The surface that this nanobody covered on its target, a DUF1905 domain-containing protein from Actinomycetota, combined short strands, glycine-rich loops and neighbouring helices, with arginines scattered around a hydrophobic patch. Every structure and binding outcome described here was predicted by computation, not measured.

Target sequence: MPKFRAKIEAARGGGAFVSIPDDVVKKLGGRGRIAVESSIDGVPYRGSIVSMGAGPCLGVLKAIRAQLGKDVGDSVTVTVERDDRPRTVDVPEDLAVALRKAKARAAFDALSFSHQREHVQWIEEAKRAETRARRVTQTVEGLT

Starting nanobody: EVQLVESGGGLVQAGGSLRLSCVASGITSDDYILAWYRQPPGNERDWVATIFEELAFSADSVKGRFTVSRDNAKNTLYLQMNSLEPEDTATYYCWDMDRDIWGQGTLVTVSS

A model of the two together, with the target as the first chain:
């Protein structure tokens, strides 16, 4: 697990980050966005290394800086490891109940992350309870 | 599915301002990476600005003049363009890095 010291830097458009050494990026592999499980001074953080503008960097969220009592200009110890776990979707209770009732939960879980999120977003975009219930029903019917 | 639609382009005098919008559908979290690119007439697309979580970066050519931001409640990416120059004339595109999806673009013309 790569471990290094870094200084918290300010991004010009906003936010704070640490730069990732090139040798660490090579060890992690991949292109563009690298999903990582990391720690910053021992505080766990699931984030992403993004190579834009300032080179490869990892965001140091405001909440993390507050927890550490640190800010831009301070040094931290960073660990990173590639996070290859599938991203998961929080299934709202009404959809979860309907899926279970129709014995379709396994079919929903077999969809890609993007498709699962598309269904949940469509349901959650409904402003009226009647429309939401209809969208839940239609989602479940498409899987049976 | 993710769809990106840009708007807010138009004709503006040098020194003027415009605000571009990119409405993203099918995105439900703030873990996406969205960027602005531009394609000047007869040229290749150039990176302008990227936003991810709390981080925002911009190209040196637009430094201090353009500000990228987003409104997660509206799934909308913004580009505030100030102190526009004729060299900023281009079609501006919104791009989703993870999905490699582009919008159709919005034309910005800056007259001298």
């Amino acid at each position: 697990m790569p471990k290094f010291r870094a200084k918290i830097e300010a991004a010009r458009g906003g936010g704070a980050f640490v730069s990732i050494p090139d040798d660490v990026v090579k060890k992690l592999g991949g292109r563009g966005r690298i999903a990582v499980e990391s720690s910053i001074d021992g505080v766990p953080y699931r984030g992403s290394i993004v190579s834009m503008g300032a080179g490869p960097c990892l965001g140091v969220l405001k909440a993390i800086r507050a927890q550490l009592g640190k800010d831009v200009g301070d040094s931290v110890t960073v660990t990173v490891e590639r996070d290859d776990r599938p991203r998961t979707v929080d299934v709202p209770e009404d959809l979860a109940v309907a899926l279970r009732k129709a014995k379709a939960r396994a079919a929903f879980d077999a969809l890609s992350f993007s498709h699962q999120r598309e269904h949940v977003q469509w349901i959650e975009e409904a402003k009226r309870a009647e429309t939401r219930a209809r969208r839940v029903t239609q989602t479940v019917e498409g899987l049976t | 599915e993710v769809q990106l639609v840009e708007s807010g382009g138009g004709l503006v005098q040098a020194g003027g301002s415009l605000r571009l919008s990119c409405v993203a559908s099918g995105i439900t979290s703030d873990d996406y990476i969205l960027a602005w690119y531009r394609q000047p007439p007869g040229n290749e697309r150039d990176w302008v600005a990227t936003i991810f979580e709390e981080l925002a970066f911009s190209a040196d050519s637009v430094k201090g003049r353009f500000t990228v931001s987003r409104d997660n409640a509206k799934n909308t990416l913004y580009l505030q363009m100030n102190s526009l120059e004729p060299e900023d004339t281009a079609t501006y595109y919104c791009w989703d890095m993870d999905r490699d999806i582009w919008g159709q673009g919005t034309l910005v013309t800056v007259s001298s």

Residues are numbered sequentially along each chain, not by an antibody scheme. Substitutions always refer to the binder, and each variant was built on and compared with the current lead, initially the starting nanobody.

The first variant was T28->A/D98->T. In CDR1, T28 had rested against target R117, while D98 in CDR3 formed a salt bridge with target R33. The pair was predicted to be deleterious, and the binder could not be placed reliably. Losing an acid beside an arginine may have contributed.

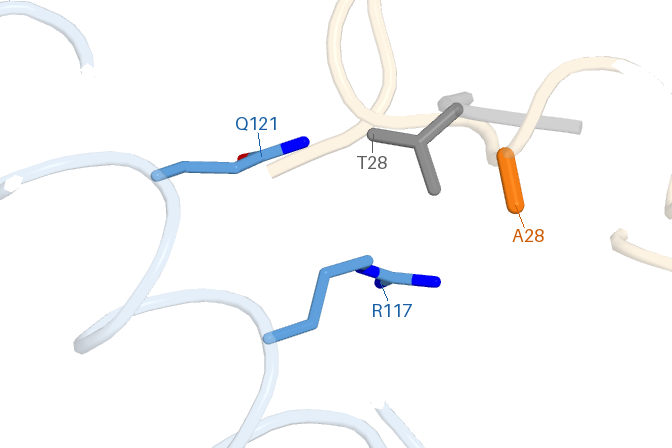
T28->A near target R117 and Q121, with the old side chain gray, the new one orange and target residues blue. Dashes in these pictures mark polar contacts in a single prediction; the discussion ignores those that don't recur across predictions.

In A56->T/R99->E, the CDR2 alanine had made backbone hydrogen bonds with target G13 and G14, and the CDR3 arginine lay near the like charges of target R87 and R117. Predicted affinity was essentially unchanged, so the lead stayed. T56 added hydrogen bonds to the glycines and E99 bonded to target S114, but this apparently better chemistry brought no net gain.

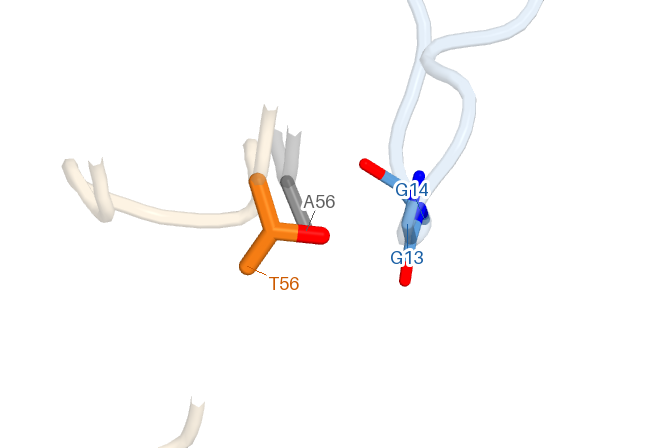
A56->T beside target G13 and G14.

Next came Y32->E/E54->M/A56->N/W95->E. Binder Y32 and W95 had grazed target R33 and M52, respectively. In CDR2, E54 had hydrogen-bonded to the backbone of target G15 and K62, and A56 to the glycine loop. The modelled interface deteriorated sharply, leaving no trustworthy arrangement. Removing E54's polar side chain and putting a charge near methionine were both possible causes.

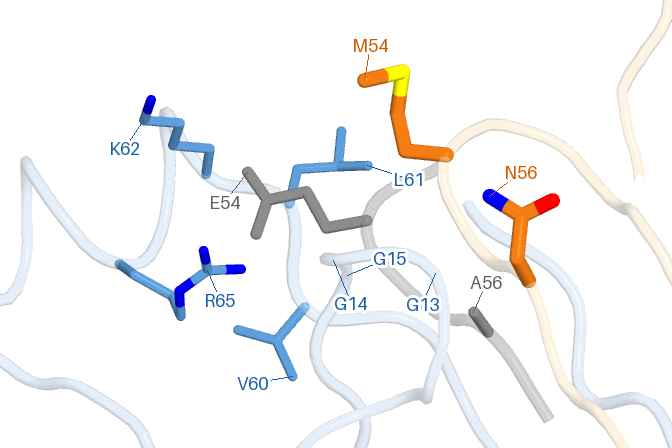
A56->N and E54->M with target G13 to G15, L61 and K62.

F52->R/L55->N changed CDR2, where F52 had lain against target R33, S48 and V50, and L55 against target G15, A16, F17 and G59. This was predicted to be strongly deleterious. The complex could not be modelled with confidence, plausibly because polar groups now faced a largely nonpolar patch, with an arginine also approaching target R33.

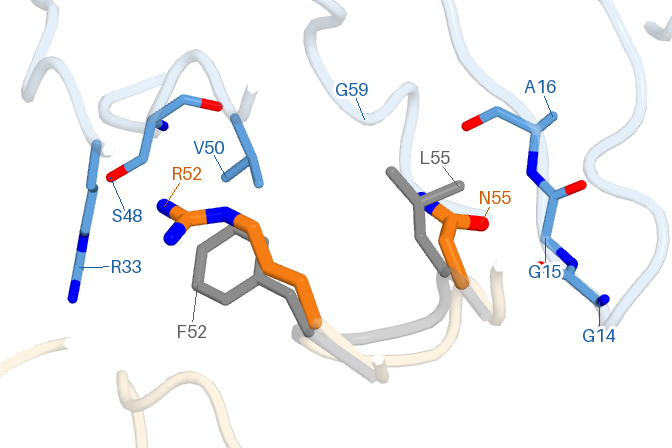
F52->R and L55->N, laid onto the earlier design's pose, with target G15, A16, R33, S48 and V50.

Before S29->D/E53->Q, S29 in CDR1 had only brushed target R117, and E53 in CDR2 had hydrogen-bonded to target Y45. Predicted affinity was higher, and this variant became the current lead. D29 formed a salt bridge with R117, which binder Y32 now also contacted, while Q53 gave up the hydrogen bond. The new charge pair was the likelier source of the gain.

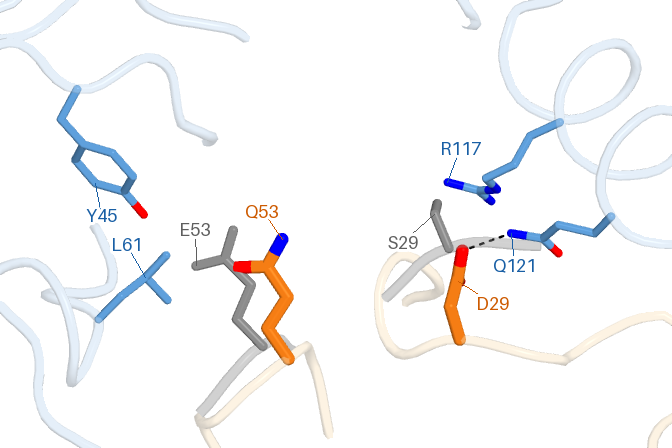
E53->Q and S29->D with target Y45, L61, R117 and Q121.

Y32->S/A56->I/S58->Y followed. Binder Y32 had leaned on target R117, A56 had bonded to target G13 and G14, and S58 in CDR2 had skimmed target R12. The modelled interface improved, and all three substitutions were carried forward. S32 made no lasting contact, but I56 kept the backbone bonds and Y58 settled against G13. Larger side chains may have covered the glycine loop more fully.

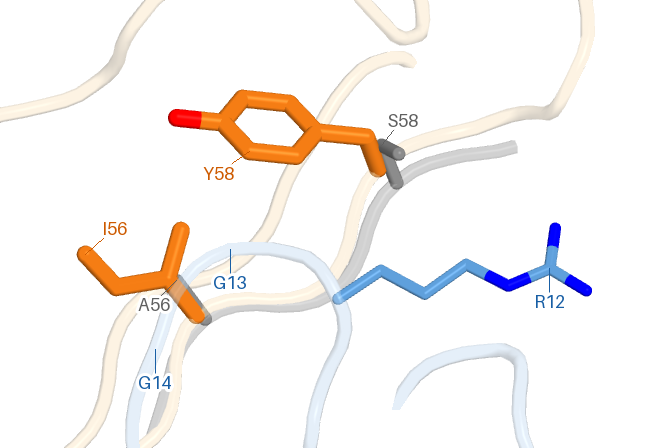
A56->I and S58->Y with target R12, G13 and G14.

In I27->Y/F52->N, the CDR1 isoleucine had contacted target R117 and E118, and the phenylalanine had spanned target R33, S48, V50 and M52. Predicted affinity was much lower. Y27 found no stable partner and N52 retained only M52, suggesting weakened packing at both the helix and the central patch.

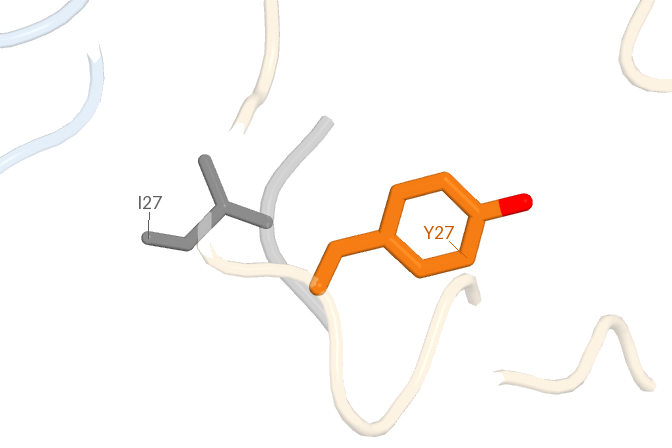
I27->Y, with the old binder laid onto the new pose and no target residue close enough to draw.

I33->W/D98->E enlarged a CDR1 residue that had touched target R33 and V50, and lengthened the acid paired with R33. The combination was predicted to be deleterious. Yet E98 kept the salt bridge, and W33 reached further, to target G32 and S51. Binder M97 and K63 lost contacts, so the bulky ring may have displaced its surroundings.

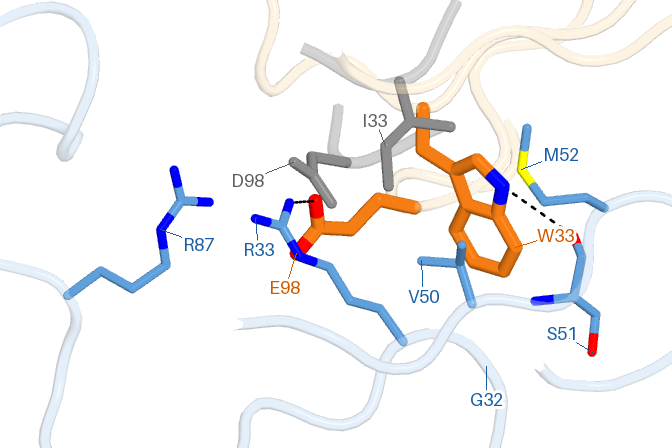
I33->W and D98->E with target G32, R33, V50, S51 and R87.

The next variant was I51->M/L55->N/I56->L/D98->E. In CDR2, I51 had made slight contact with target M52, L55 had covered target G15 to F17, and I56 had bonded to the glycine loop; D98 had paired with target R33. The modelled interface deteriorated severely, and no dependable placement emerged. This echoed the earlier variant containing N55, although neither isolated it.

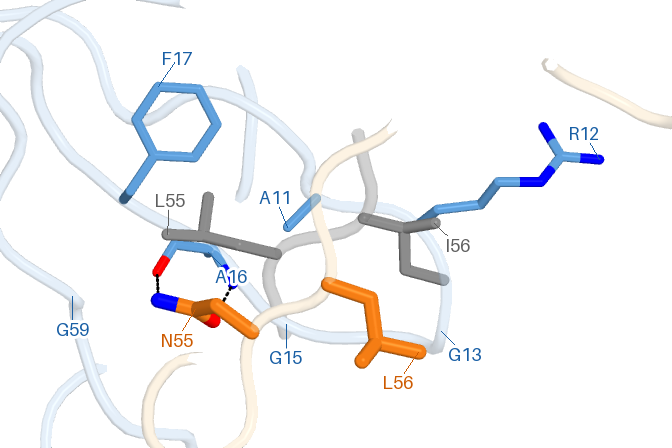
L55->N and I56->L with target G13, G15, A16, F17 and G59.

S32->G/I33->V/F52->H/M97->L involved all three CDRs. Binder S32 had been free of steady contacts, I33 and F52 had shared target R33 and V50, and M97 had met target G32 and R33. Predicted affinity fell. V33 no longer reached V50, H52 lost R33 and M52, and L97 lost G32, so thinner packing was the probable cause.

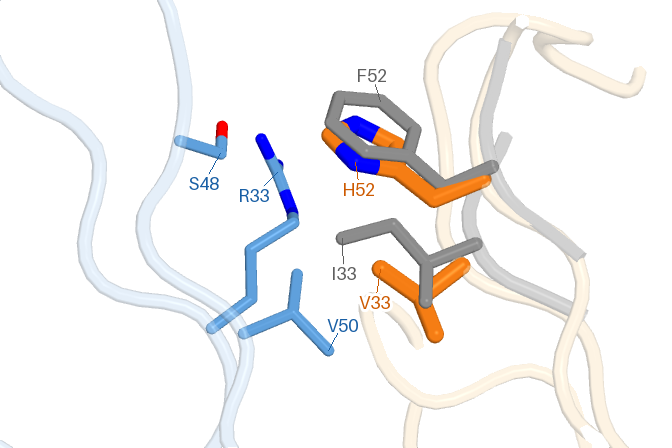
F52->H and I33->V, with the old binder laid onto the new pose, beside target R33, S48 and V50.

With L55->F/I56->M, the residues replaced were the leucine over target A16 and F17 and the isoleucine bonded to target G13 and G14. The effect was predicted to be strongly deleterious. F55 left A16 and F17 for target L61, and M56 lost the backbone hydrogen bonds. The rigid ring may have pushed CDR2 out of alignment.

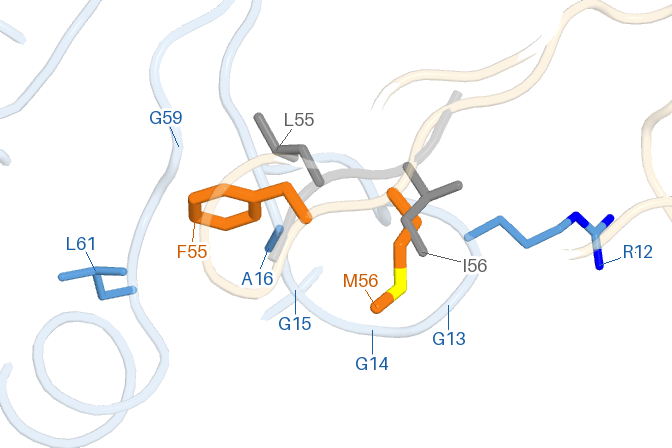
L55->F and I56->M with target G13 to A16, G59 and L61.

F57->L/Y58->D/M97->L/D100->E altered CDR2 and CDR3. Binder F57 had contacted target A11, F17, M52 and C57, Y58 had lain on target G13, and M97 on target G32 and R33; D100 had no steady partner. The set was predicted to be beneficial and became the current lead. L57 kept only F17 and E100 remained free, but D58 formed a salt bridge with target R12. Binder L97 and I33 reached target M52, and framework W47 hydrogen-bonded to its backbone. The added charge pair and a closer fit around M52 probably outweighed the lost aromatic contacts.

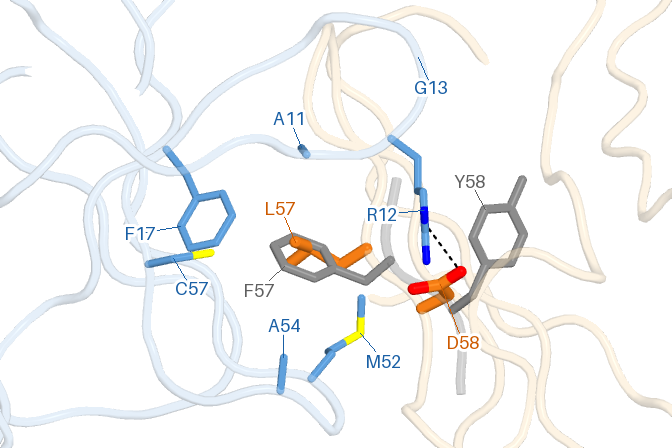
F57->L and Y58->D with target A11, R12, G13, F17, M52 and C57.

In I27->N/Q53->V/L55->V/L57->F, I27 had rested on target Q121, Q53 had grazed target L61, and both leucines had met target F17. Predicted affinity was lower. N27 kept Q121, and V53 and F57 gained packing, but the shorter V55 made only glancing contacts. Binder W47 also lost its hold on target M52, which may have mattered more than the gains.

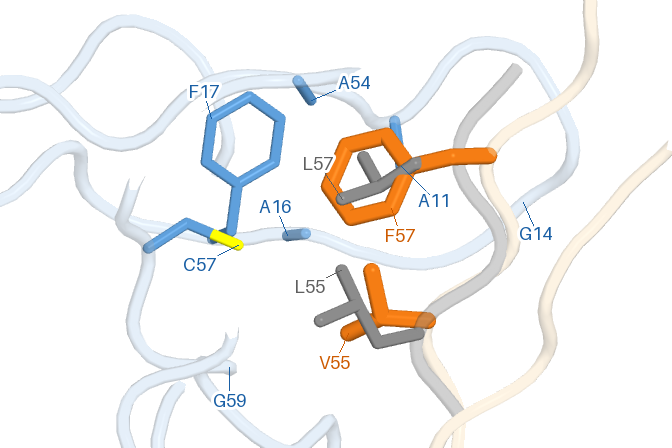
L57->F and L55->V with target A11, A16, F17, A54 and C57.

D29->Q/I33->M/I56->Y/R99->N replaced D29 and R99, now salt-bridged to target R117 and E118, respectively. Binder I33 had touched target R33, V50 and M52, and I56 had by now shifted its backbone bond to target R12. The modelled interface deteriorated markedly. M33 and Y56 preserved those contacts, whereas Q29 and N99 held nothing steadily. Detachment from the helix, along with W47's loss of M52, offered a likely explanation.

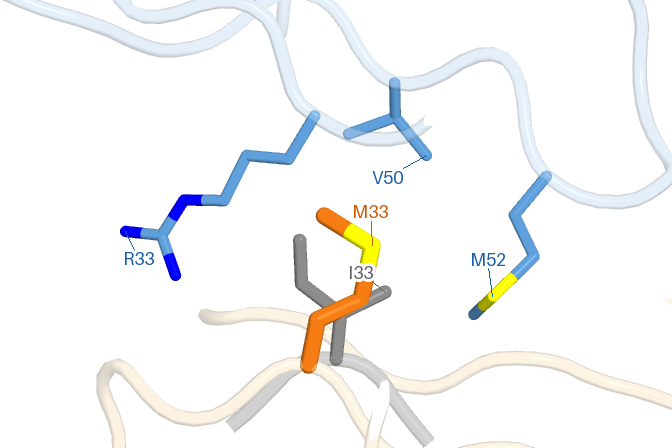
I33->M with target R33, V50 and M52.

I56->L/L57->F/D58->Y changed a CDR2 stretch in which I56 and D58 had gripped target R12 and L57 had touched target F17. It was predicted to be deleterious. L56 and Y58 moved to target G13, and F57 regained its broad contacts, but the R12 salt bridge disappeared. Wider aromatic coverage apparently did not compensate.

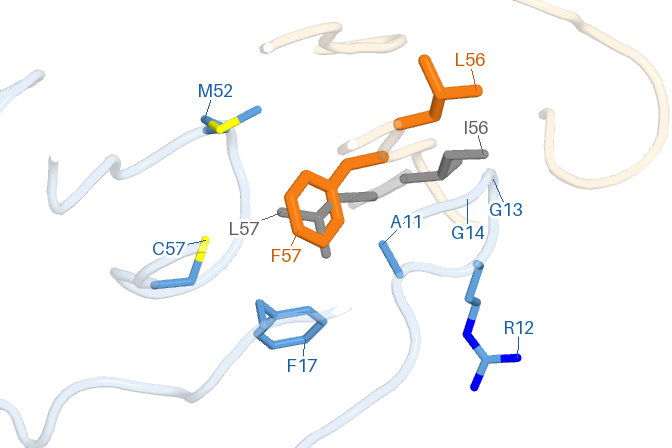
L57->F and I56->L with target R12, G13, G14, F17, M52 and C57.

Before G26->K/S32->Y/L55->F, G26 in CDR1 had no regular partner, S32 had brushed target R117, and L55 had contacted target F17. Predicted affinity dropped. K26 gained a salt bridge with target E118 and Y32 made only light contacts, while F55 again missed F17. Binder D31 lost its salt bridge to target R33 and W47 its bond to target M52, suggesting that the centre had loosened.

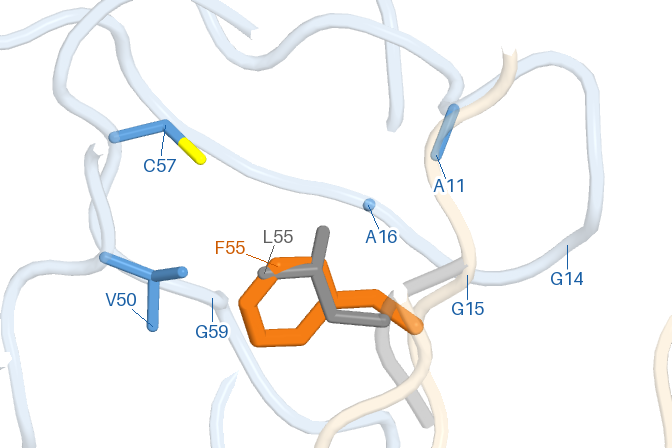
L55->F with target G15, A16, V50, C57 and G59.

In D31->G/I33->Q/T50->I, the CDR1 aspartate had formed salt bridges with target R33 and R87, I33 had covered target R33, V50 and M52, and T50 in CDR2 had touched M52. The modelled interface deteriorated greatly. I50 kept its contact, but G31 could form no salt bridge and Q33 retained only R33. Charge pairing and hydrophobic cover had probably both suffered.

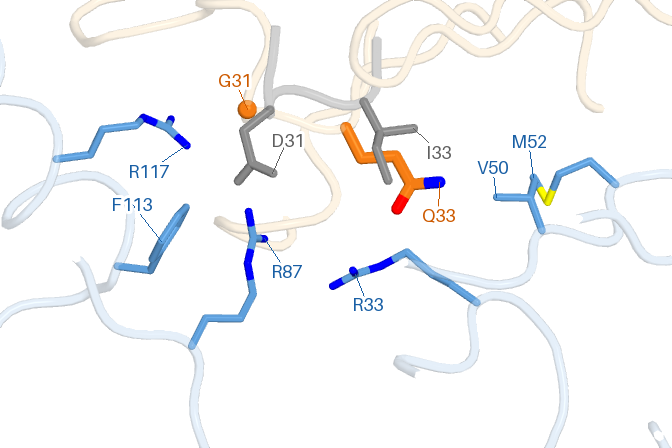
I33->Q and D31->G with target R33, V50, M52 and R87.

T50->I/F52->Y/L57->N changed CDR2 residues that had contacted, in order, target M52, target S48 and V50, and target F17. Predicted affinity was lower. I50 and Y52 kept their partners, but N57 left F17 to hydrogen-bond with the backbone of M52, a bond that binder W47 lost. The polar side chain may have competed with the framework while uncovering F17.

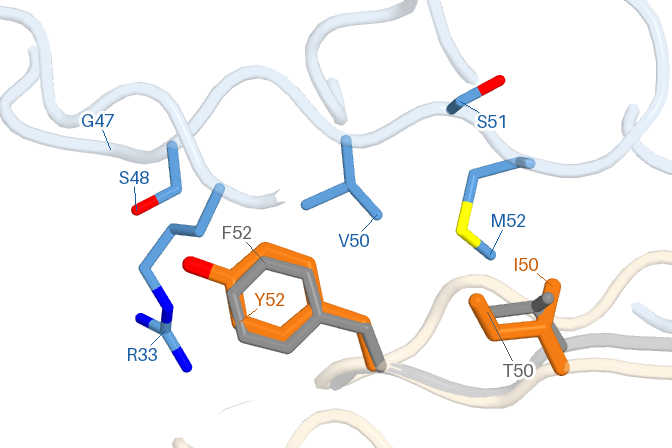
F52->Y and T50->I with target R33, S48, V50 and M52.

The best design was therefore the lead established by F57->L/Y58->D/M97->L/D100->E, which also retained S29->D, E53->Q, Y32->S and A56->I. Its predicted binding was far better than that of the starting nanobody, although its interface was modelled with only moderate confidence.

Final nanobody: EVQLVESGGGLVQAGGSLRLSCVASGITDDDSILAWYRQPPGNERDWVATIFQELILDADSVKGRFTVSRDNAKNTLYLQMNSLEPEDTATYYCWDLDREIWGQGTLVTVSS

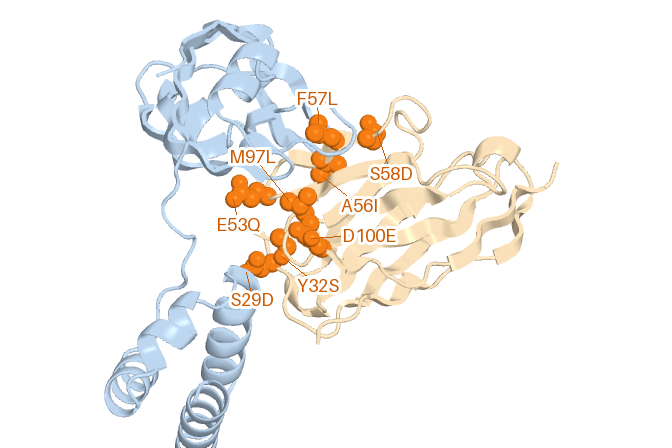
The final complex, with the target pale blue, the binder pale orange and side chains that differ from the start as orange spheres.

Because substitutions always came in groups, the preferences of individual positions remained inferences. Overall, the predictions favored acidic side chains facing the target's arginines: binder D29 at R117, D31 and D98 at R33 and R87, and D58 at R12. Binder R99 paired with target E118, although a variant with glutamate there was predicted to be neutral in the starting background.

Between these charges, the predictions favored well-fitted, mostly hydrophobic side chains: binder I33 and F52 over target V50, leucines at 55 and 57 against target F17, and W47, T50, W95 and L97 around target M52. Binder E54 and I56 added hydrogen bonds to the target backbone. The changes to avoid, by the same predictions, were removing the arginine-facing acids, putting polar residues at binder positions 33, 52, 55 or 57, and adding aromatic bulk at 33 or 55. Extra local contacts did not pay when the fit around target M52 or an existing salt bridge was lost.